# Minibinder design against a putative peptidase from a viral metagenome

Target sequence: MPTDYLSTVDMPLRLSMGRIRSQMQELGYGLLAYCGYRSPQEQARLYRRSRSYAEIVAKMAWYEQHGLSLLAQYLERVGPQAGQIGAHVTQAGPGESWHQYRQAVDAVPVVDSRLCWDYPAVTAAESDAWLMYQTLSGQEGLTWGGAWTVPDACHVQLSFAGSPLDRPYPSAAIAERQIVECAARYGWDD

Starting binder: DEMTEEEAKDIMAQLLAWVPNIKTPFQVLHQEDLIDRILAQFPSEELEEMGEEVLAAIDEKMSQ

Modelled complex:
């Protein structure tokens, strides 16, 4: 796993994040990026957590029914065990996260060496740091997850709000080709 | 802009203290991702133990 997560995302996003971080630093705020690319194998592992085997089989069947048999394979390959281990953390299966297409980054503002996880924040300085992250992301043309119905304030992405699989026909084949290319580039490690 | 090991220990302590404030599945994932980043950069026994403590606290919080 590379520790420089900005190097794992597409160049336009990487450059945008660099500019955002620099501008926040001029205002006295940090921005710590900690997630970029996430493999479809890892997304499958996350999806299986706290789900029954019947739920996993249903998701695999859904992929198969929609012509996405490779994505069903990712769920199958990460193991036969129900995902009872670990907290429920995502509704997104493999192929359903923009992190898999190198188009998303998670980052958290830093004020006086403190990570500002709360949005909305409780102090004026933390509120200003979040406002700058939101505002500068918008100036870069990024989609900021803090505005979503279920907020994900750390998350920014190049692409529209919504699933990568919501693409029009023939989006299934394109999504699977992109996943294969990303998996080959970063490898599968199971 | 390189994190030092002492900064990593401070971040782990902050994560542990913040766990009771977790409200959403995204926040759980974000904490886990940051722990993974720290442990990839600093493979020390102390940081591994601190990370395990945070992960255990998260599991307990999410089982309530």
């Amino acid at each position: 796993m590379p520790t420089d997560y900005l190097s794992t995302v597409d160049m336009p996003l990487r450059l945008s994040m660099g500019r955002i971080r620099s501008q926040m630093q001029e205002l006295g705020y940090g921005l710590l990026a900690y997630c970029g690319y996430r493999s479809p194998q890892e997304q499958a592992r996350l999806y299986r957590r706290s789900r029954s085997y019947a739920e996993i089989v249903a998701k695999m069947a859904w992929y198969e029914q929609h012509g996405l048999s490779l994505l069903a394979q990712y769920l199958e390959r990460v193991g036969p065990q129900a995902g009872q281990i670990g907290a429920h953390v995502t509704q997104a299966g493999p192929g359903e996260s923009w992190h898999q297409y190198r188009q998303a980054v998670d980052a958290v503002p830093v004020v006086d060496s403190r990570l500002c996880w709360d949005y909305p924040a409780v102090t004026a300085a933390e509120s200003d740091a979040w406002l700058m992250y939101q505002t500068l992301s918008g100036q870069e043309g990024l989609t900021w997850g803090g505005a979503w119905t279920v907020p994900d304030a750390c998350h920014v992405q190049l692409s529209f709000a919504g699933s990568p699989l919501d693409r029009p026909y023939p989006s299934a084949a394109i999504a699977e080709r992109q996943i294969v290319e990303c998996a080959a580039r970063y490898g599968w490690d199971d | 802009d390189e994190m030092t090991e002492e900064e990593a220990k401070d971040i782990m302590a902050q994560l542990l203290a913040w766990v009771p404030n977790i409200k959403t599945p995204f926040q759980v994932l974000h904490q886990e991702d940051l722990i993974d980043r720290i442990l990839a950069q600093f493979p020390s026994e102390e940081l591994e133990e601190m990370g395990e403590e945070v992960l255990a606290a998260i599991d307990e919080k999410m089982s309530q």

All structures and binding effects here are computed, and only experiments could confirm them.

## The hydrophobic patch and helix 2

I11D+Q31F+E32D against the peptidase: predicted to be strongly unfavorable. In the starting design, our first template, binder I11 rests on target L115, Q31 lies against target W117, and E32 forms a salt bridge with target R49. The mutant yields no reliable complex, so its contacts are unknown. Placing a charge against leucine is plausibly costly, but the three mutations cannot be separated.

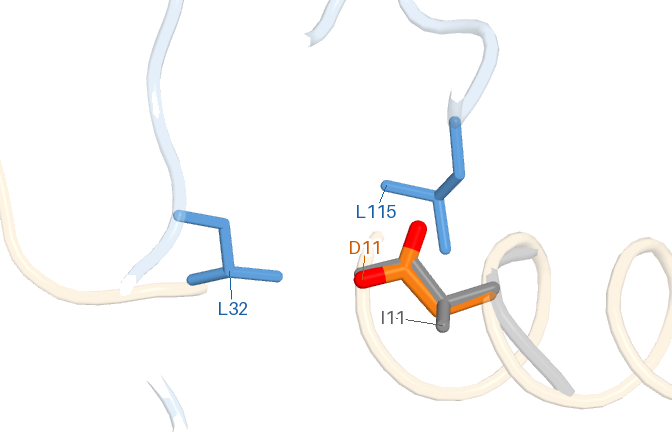
I11D near target L32 and L115, overlaid on the template's pose, with the old side chain gray, the new one orange and target residues blue. Dashes in these pictures mark polar contacts in a single prediction; some don't hold up in repeat predictions, and the text doesn't count them.

The L34F+D59Y mutant is predicted to be a much weaker binder than the template. In helix 2, F34 keeps the leucine's contacts with target L32, Y34 and W117 and adds L115, while Y59 in helix 3 newly reaches target I85. However, binder M3 leaves target L32, and binder K23 loses its salt bridge to target D118. The added bulk may shift how the binder sits.

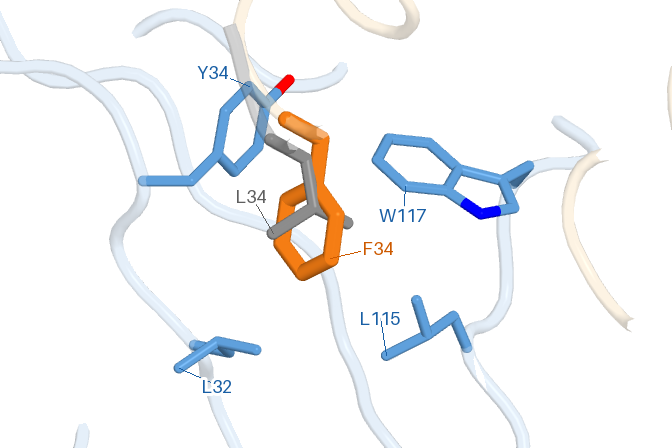
L34F among target L32, Y34, L115 and W117.

For this binder, D36K+A40G is predicted to help binding. Neither original helix 2 residue holds a steady contact. K36 now forms a salt bridge with target E42, whereas G40 only grazes target T3. Replacing an acid with a base near a glutamate is the likelier explanation, although neither mutation is tested alone. This mutant becomes the template.

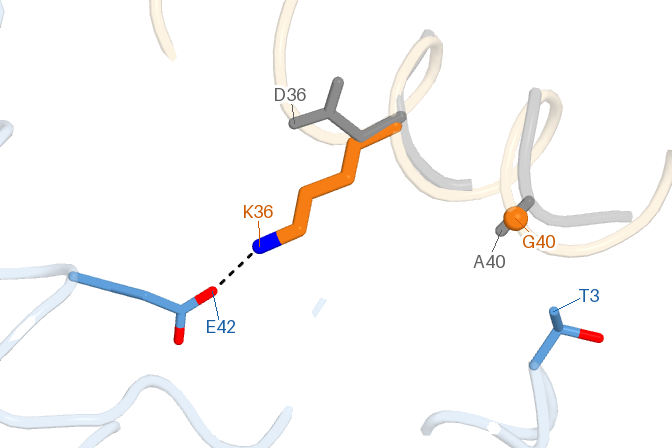
D36K and A40G with target E42 and T3.

With L15I+F26V, the binder is expected to hold the target about as well as the template does. I15 in helix 1 gives up the leucine's contact with target W117. F26 lies against the target's V150, P151 and D152 loop, whereas V26 only brushes V89, P151 and D152. Binder H30 also slips off target W117. These contacts appear dispensable, and the template stays.

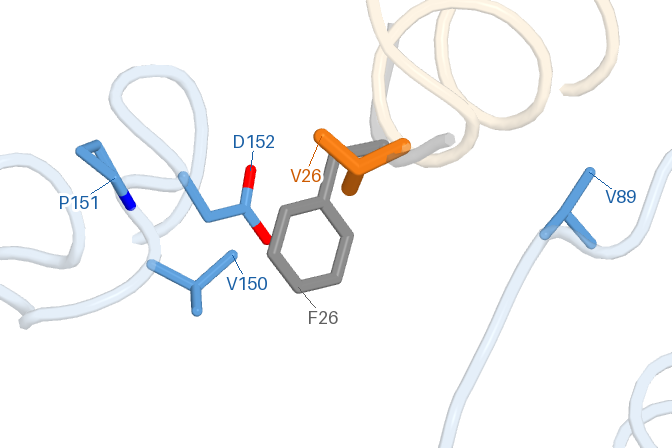
F26V beside target V89, V150, P151 and D152.

## The D118 loop and the strand at Y34

E2Y+K23E+L34V against the peptidase: predicted to be unfavorable. Y2 loses a faint contact with target T3. E23, in a binder loop, abandons the salt bridge to target D118, as expected when a base becomes an acid. V34 retains target Y34 and W117 but misses L32, which binder R37 now touches. Both the charge reversal and the smaller side chain could contribute.

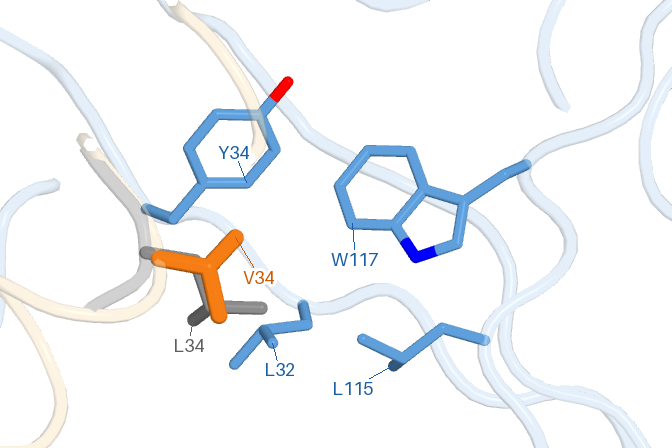
L34V among target L32, Y34, L115 and W117.

The D1S+D33E+L34F mutant is a far weaker binder than the template in the prediction. Position 1 has no steady contact either way. E33 keeps the salt bridge to target R38 and the contact with target Y34, but leaves C35 and trades an acidic neighbor, D106, for another, E42. F34 again adds target L115, while binder H30 loses target W117. A second large setback with L34F suggests that the ring fits poorly.

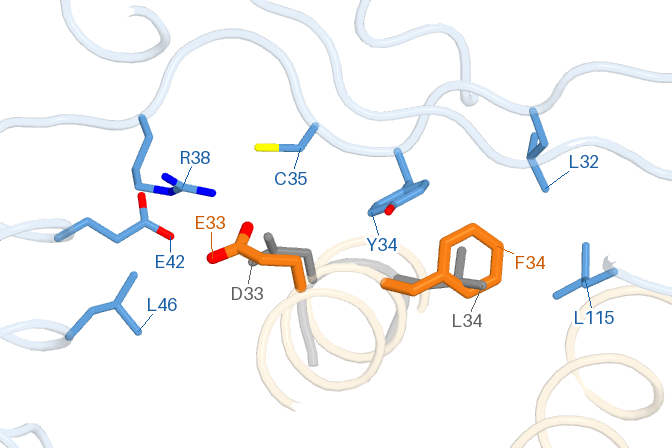
D33E and L34F with target L32, Y34, C35, R38, E42, L46 and L115.

For this binder, W18N+V28L+R37N is computed to hinder binding. W18 in helix 1 covers target W117 and D118, while the small N18 scarcely reaches W117. L28 exchanges packing on target V89 for a glancing contact with R49. N37 stays against target Y5 and Y34 but lacks the arginine's hydrogen bond to the target's A33 backbone. Any of these losses could matter.

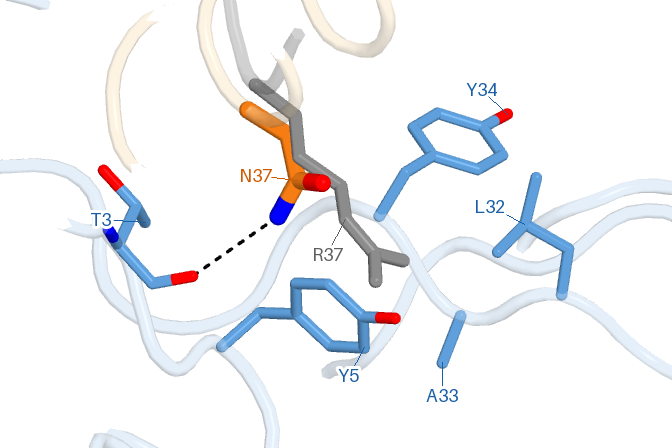
R37N with target T3, Y5, L32, A33 and Y34.

With W18H+P25M+F26H, predicted binding is about unchanged. H18 preserves packing on target W117 and D118 and hydrogen-bonds to D118, so a smaller ring seems sufficient. M25 adds target H88 to the proline's V89 contact. H26 leaves target V150, keeps D152 and hydrogen-bonds to the P151 backbone. Binder Q27 also bonds to target D118 and the W117 backbone. These additions bring no net gain, and the template stays.

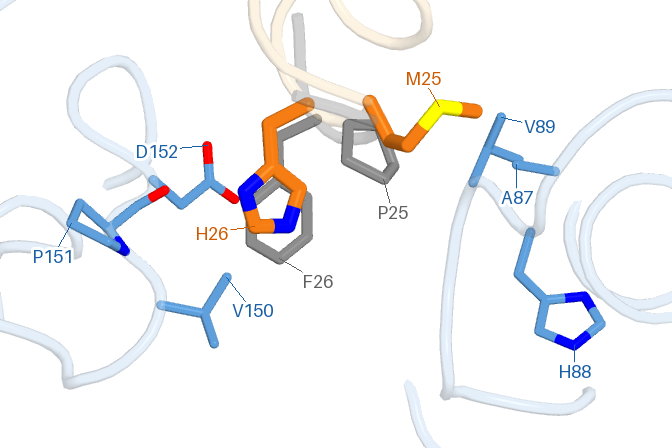
P25M and F26H with target A87, H88, V89, V150, P151 and D152.

## The charged helix and the central contacts

L15M+E32D against the peptidase: predicted to be unfavorable. M15 makes only slight contact with target W117, and D32 keeps the salt bridge to target R49. Since the earlier L15I mutant tolerates losing W117, suspicion falls on the shorter acid. It may reach R49 less comfortably, and aspartate generally suits helices less well than glutamate, but the contacts do not settle this.

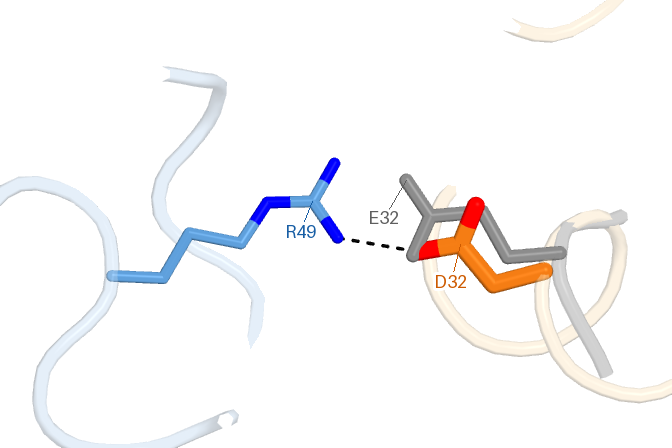
E32D beside target R49.

The E32W+D33Y+R37W mutant is modelled as a weaker binder than the template. W32 lies against target L46 and R49 without the salt bridge. Y33 spreads across target Y34, C35, R38, E42 and L46, replacing the R38 salt bridge with hydrogen bonds to R38 and E42. W37 keeps target Y5 and Y34, adds L32, and moves its backbone hydrogen bond from A33 to T3. Broader aromatic coverage apparently does not compensate for the charged side chains removed.

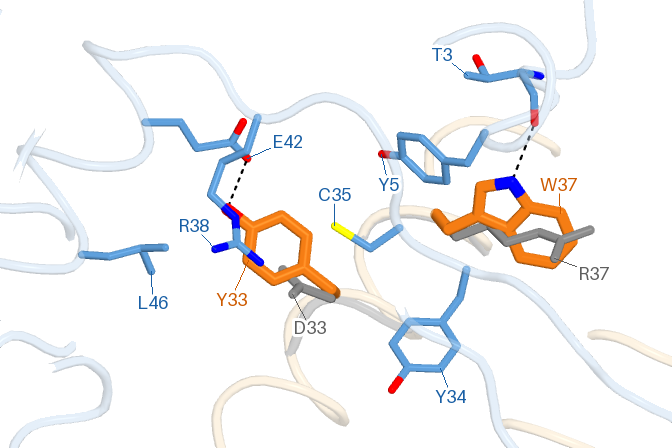
D33Y and R37W with target T3, Y5, Y34, C35, R38, E42 and L46.

For this binder, Q14M+L34V is predicted to hinder binding severely. In the template, Q14 of helix 1 touches target R114 and hydrogen-bonds to the S113 and L115 backbone, bonds that methionine's side chain cannot reproduce. Valine also shrinks the binder's contribution to the hydrophobic patch. No dependable pose emerges, so both explanations remain inferences.

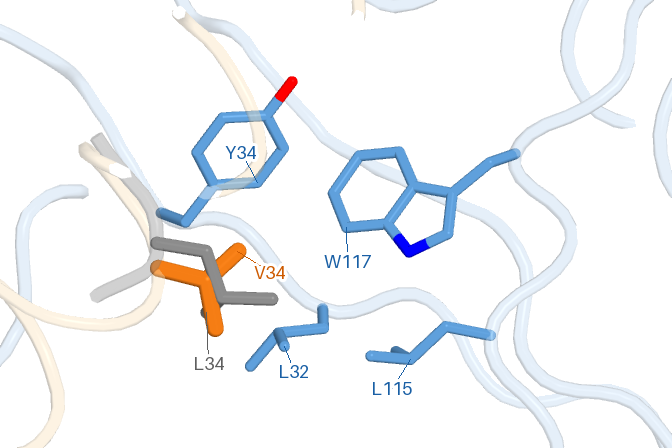
L34V with target L32, Y34, L115 and W117.

With P25L+D33S+K36R, the binder is expected to perform much like the template, which stays. L25 touches target A87 as well as V89. S33 retains only target Y34, losing C35 and the R38 salt bridge but also the like charge near D106. R36 loses the bridge to target E42 and approaches the positive R49. Binder H30 leaves target W117, while binder Q27 gains hydrogen bonds to its backbone and to D118. Gains and losses may cancel.

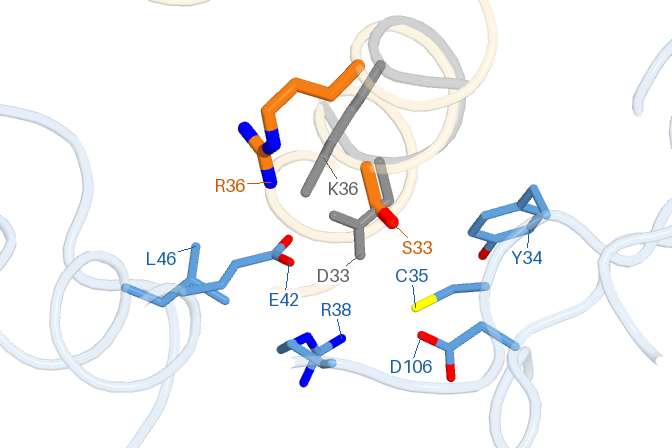
D33S and K36R with target Y34, C35, R38, E42, L46 and D106.

E2D+F26L+L34I against the peptidase: essentially no predicted effect, so the template stays. D2 drops the light contact with target T3, and L26 keeps only target D152. I34, like valine, holds target Y34 and W117 without L32, so losing L32 alone cannot explain the valine mutants. A leucine-sized side chain may be what counts. Elsewhere, binder P25 gains target A87, while binder V28 and H30 lose target V89 and W117, respectively.

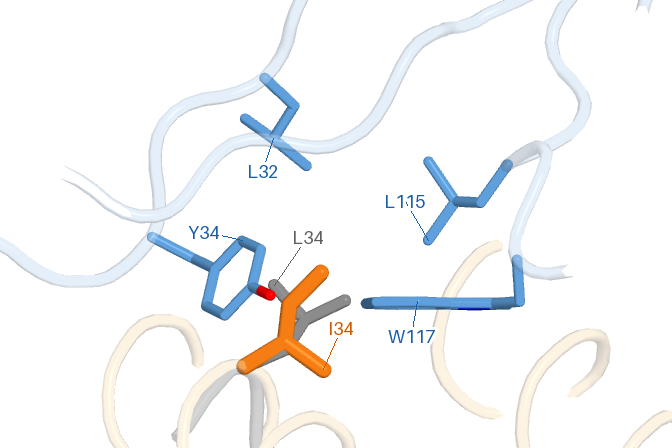
L34I among target L32, Y34, L115 and W117.

## The polar site at D152 and the surrounding rim

The P25Q+H30V+E32R mutant is predicted to be a far weaker binder than the template, with no credible pose. In the template, binder P25 touches target V89, and H30 hydrogen-bonds to target Y34 and D152 while packing against D106, W117 and C154. Valine cannot supply those bonds, and R32 would put a positive charge where target R49 had an acidic partner. Either could be disruptive.

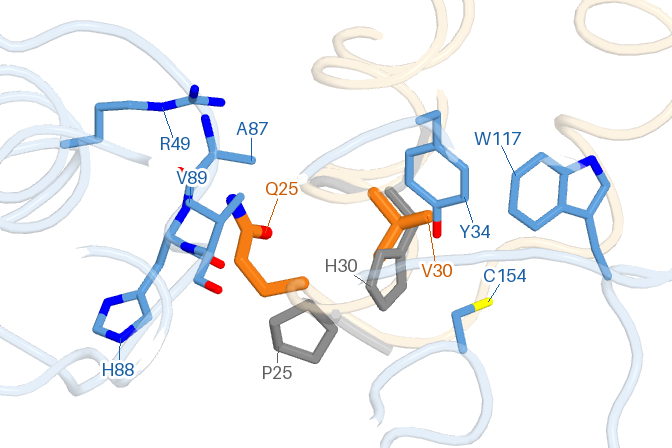
P25Q and H30V overlaid on the template's pose, with target Y34, R49, A87, H88, V89, W117 and C154.

For this binder, E32D+Q41A+M62S is computed to hinder binding greatly. D32 still pairs with target R49, and A41 touches target T3 as the glutamine does. S62 in helix 3 loses the methionine's packing on target A87. That nonpolar contact may matter, although E32D recurs in poorer mutants and could share the blame.

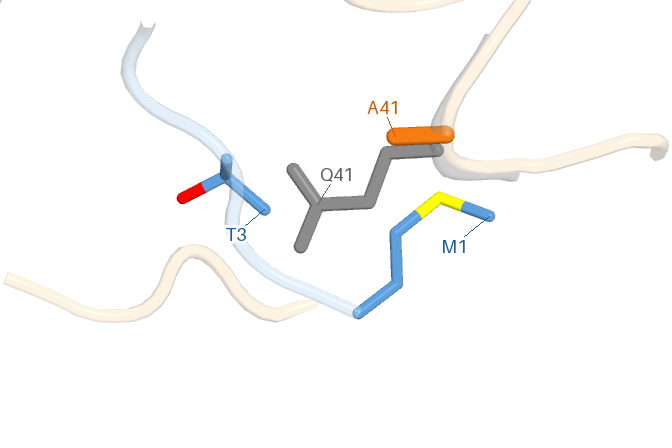
Q41A beside target M1 and T3.

With Q31R+R37N, predicted binding is much worse. R31 still lies against target W117. N37 again keeps target Y5 and Y34 without the A33 backbone bond, and binder F26 leaves target D152. These modest changes do not explain so large a drop. A charge may be poorly accommodated at 31, or position 37 may need arginine's reach.

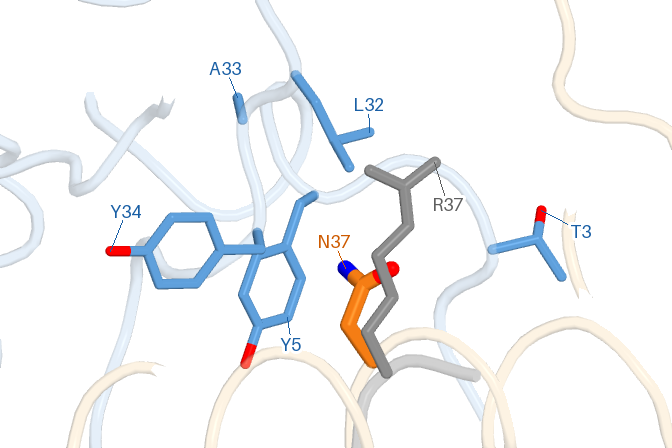
R37N with target T3, Y5, L32, A33 and Y34.

P25N+F26N+Q31L against the peptidase: predicted to be favorable. At the start of helix 2, N25 moves from target V89 to H88, packing against it and hydrogen-bonding to its backbone. N26 trades the phenylalanine's packing for a hydrogen bond to the target's P151 backbone. L31 keeps target W117, now with a nonpolar side chain, while binder H30 loses that contact. Small amides plausibly suit exposed loop backbone, and leucine an indole ring, but their contributions are not separated. This mutant becomes the template.

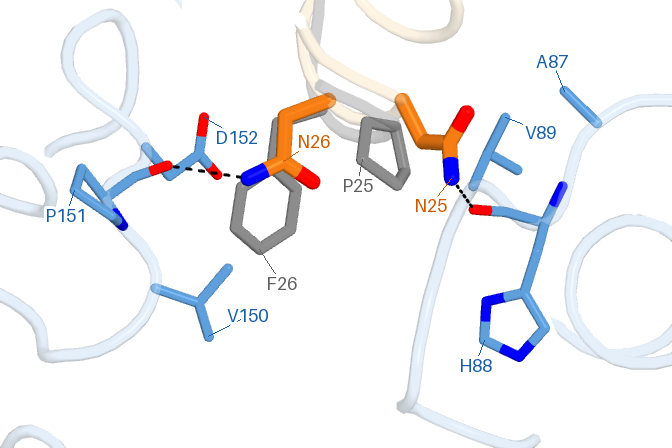
P25N and F26N with target A87, H88, V89, V150, P151 and D152.

## What the target asks of a binder

The best design overall carries P25N+F26N+Q31L+D36K+A40G. It has a confidently modelled interface and is predicted to bind far better than the starting design.

Final binder: DEMTEEEAKDIMAQLLAWVPNIKTNNQVLHLEDLIKRILGQFPSEELEEMGEEVLAAIDEKMSQ

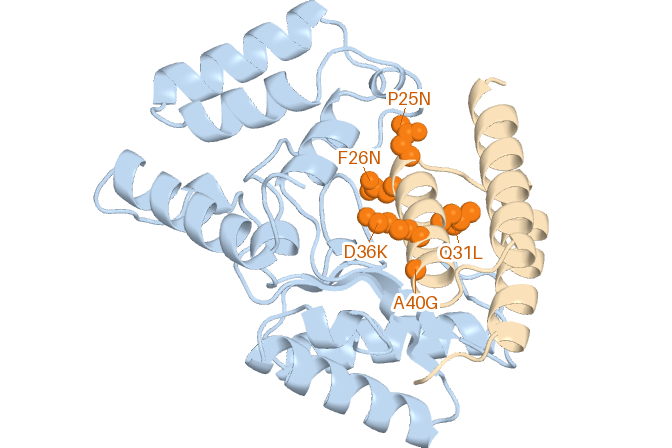
The final complex, with the target pale blue, the binder pale orange and side chains that differ from the start as orange spheres.

The predictions favor medium aliphatic side chains on the target's hydrophobic patch: leucine at binder position 31 against W117, and leucine or isoleucine at 34 against Y34 and W117. A ring at 18, tryptophan or histidine, covers the target's W117 and D118 loop. They also favor keeping binder Q14 for its bonds to the target's S113 and L115 backbone, and H30 for its bonds to target Y34 and D152. Binder positions 25 and 26 are permissive, with backbone-bonding asparagines in the best design.

Around this center, the preferred designs pair binder K23 with target D118, E32 with target R49, and K36 with target E42, though the last bridge can be lost in a neutral mutant. Binder R37 against target Y5 and Y34 is worth retaining, while position 33 tolerates serine in one combination.

The predictions argue against phenylalanine or valine at binder position 34, replacing E32 even with aspartate, shortening R37, and removing the hydrogen-bonding groups at 14 or 30. They also counsel caution with a charge at 11 or 31 and a small polar residue at 62. Every mutant combines mutations, so these preferences are inferences, but extra contacts from bulkier side chains repeatedly fail to improve predicted binding.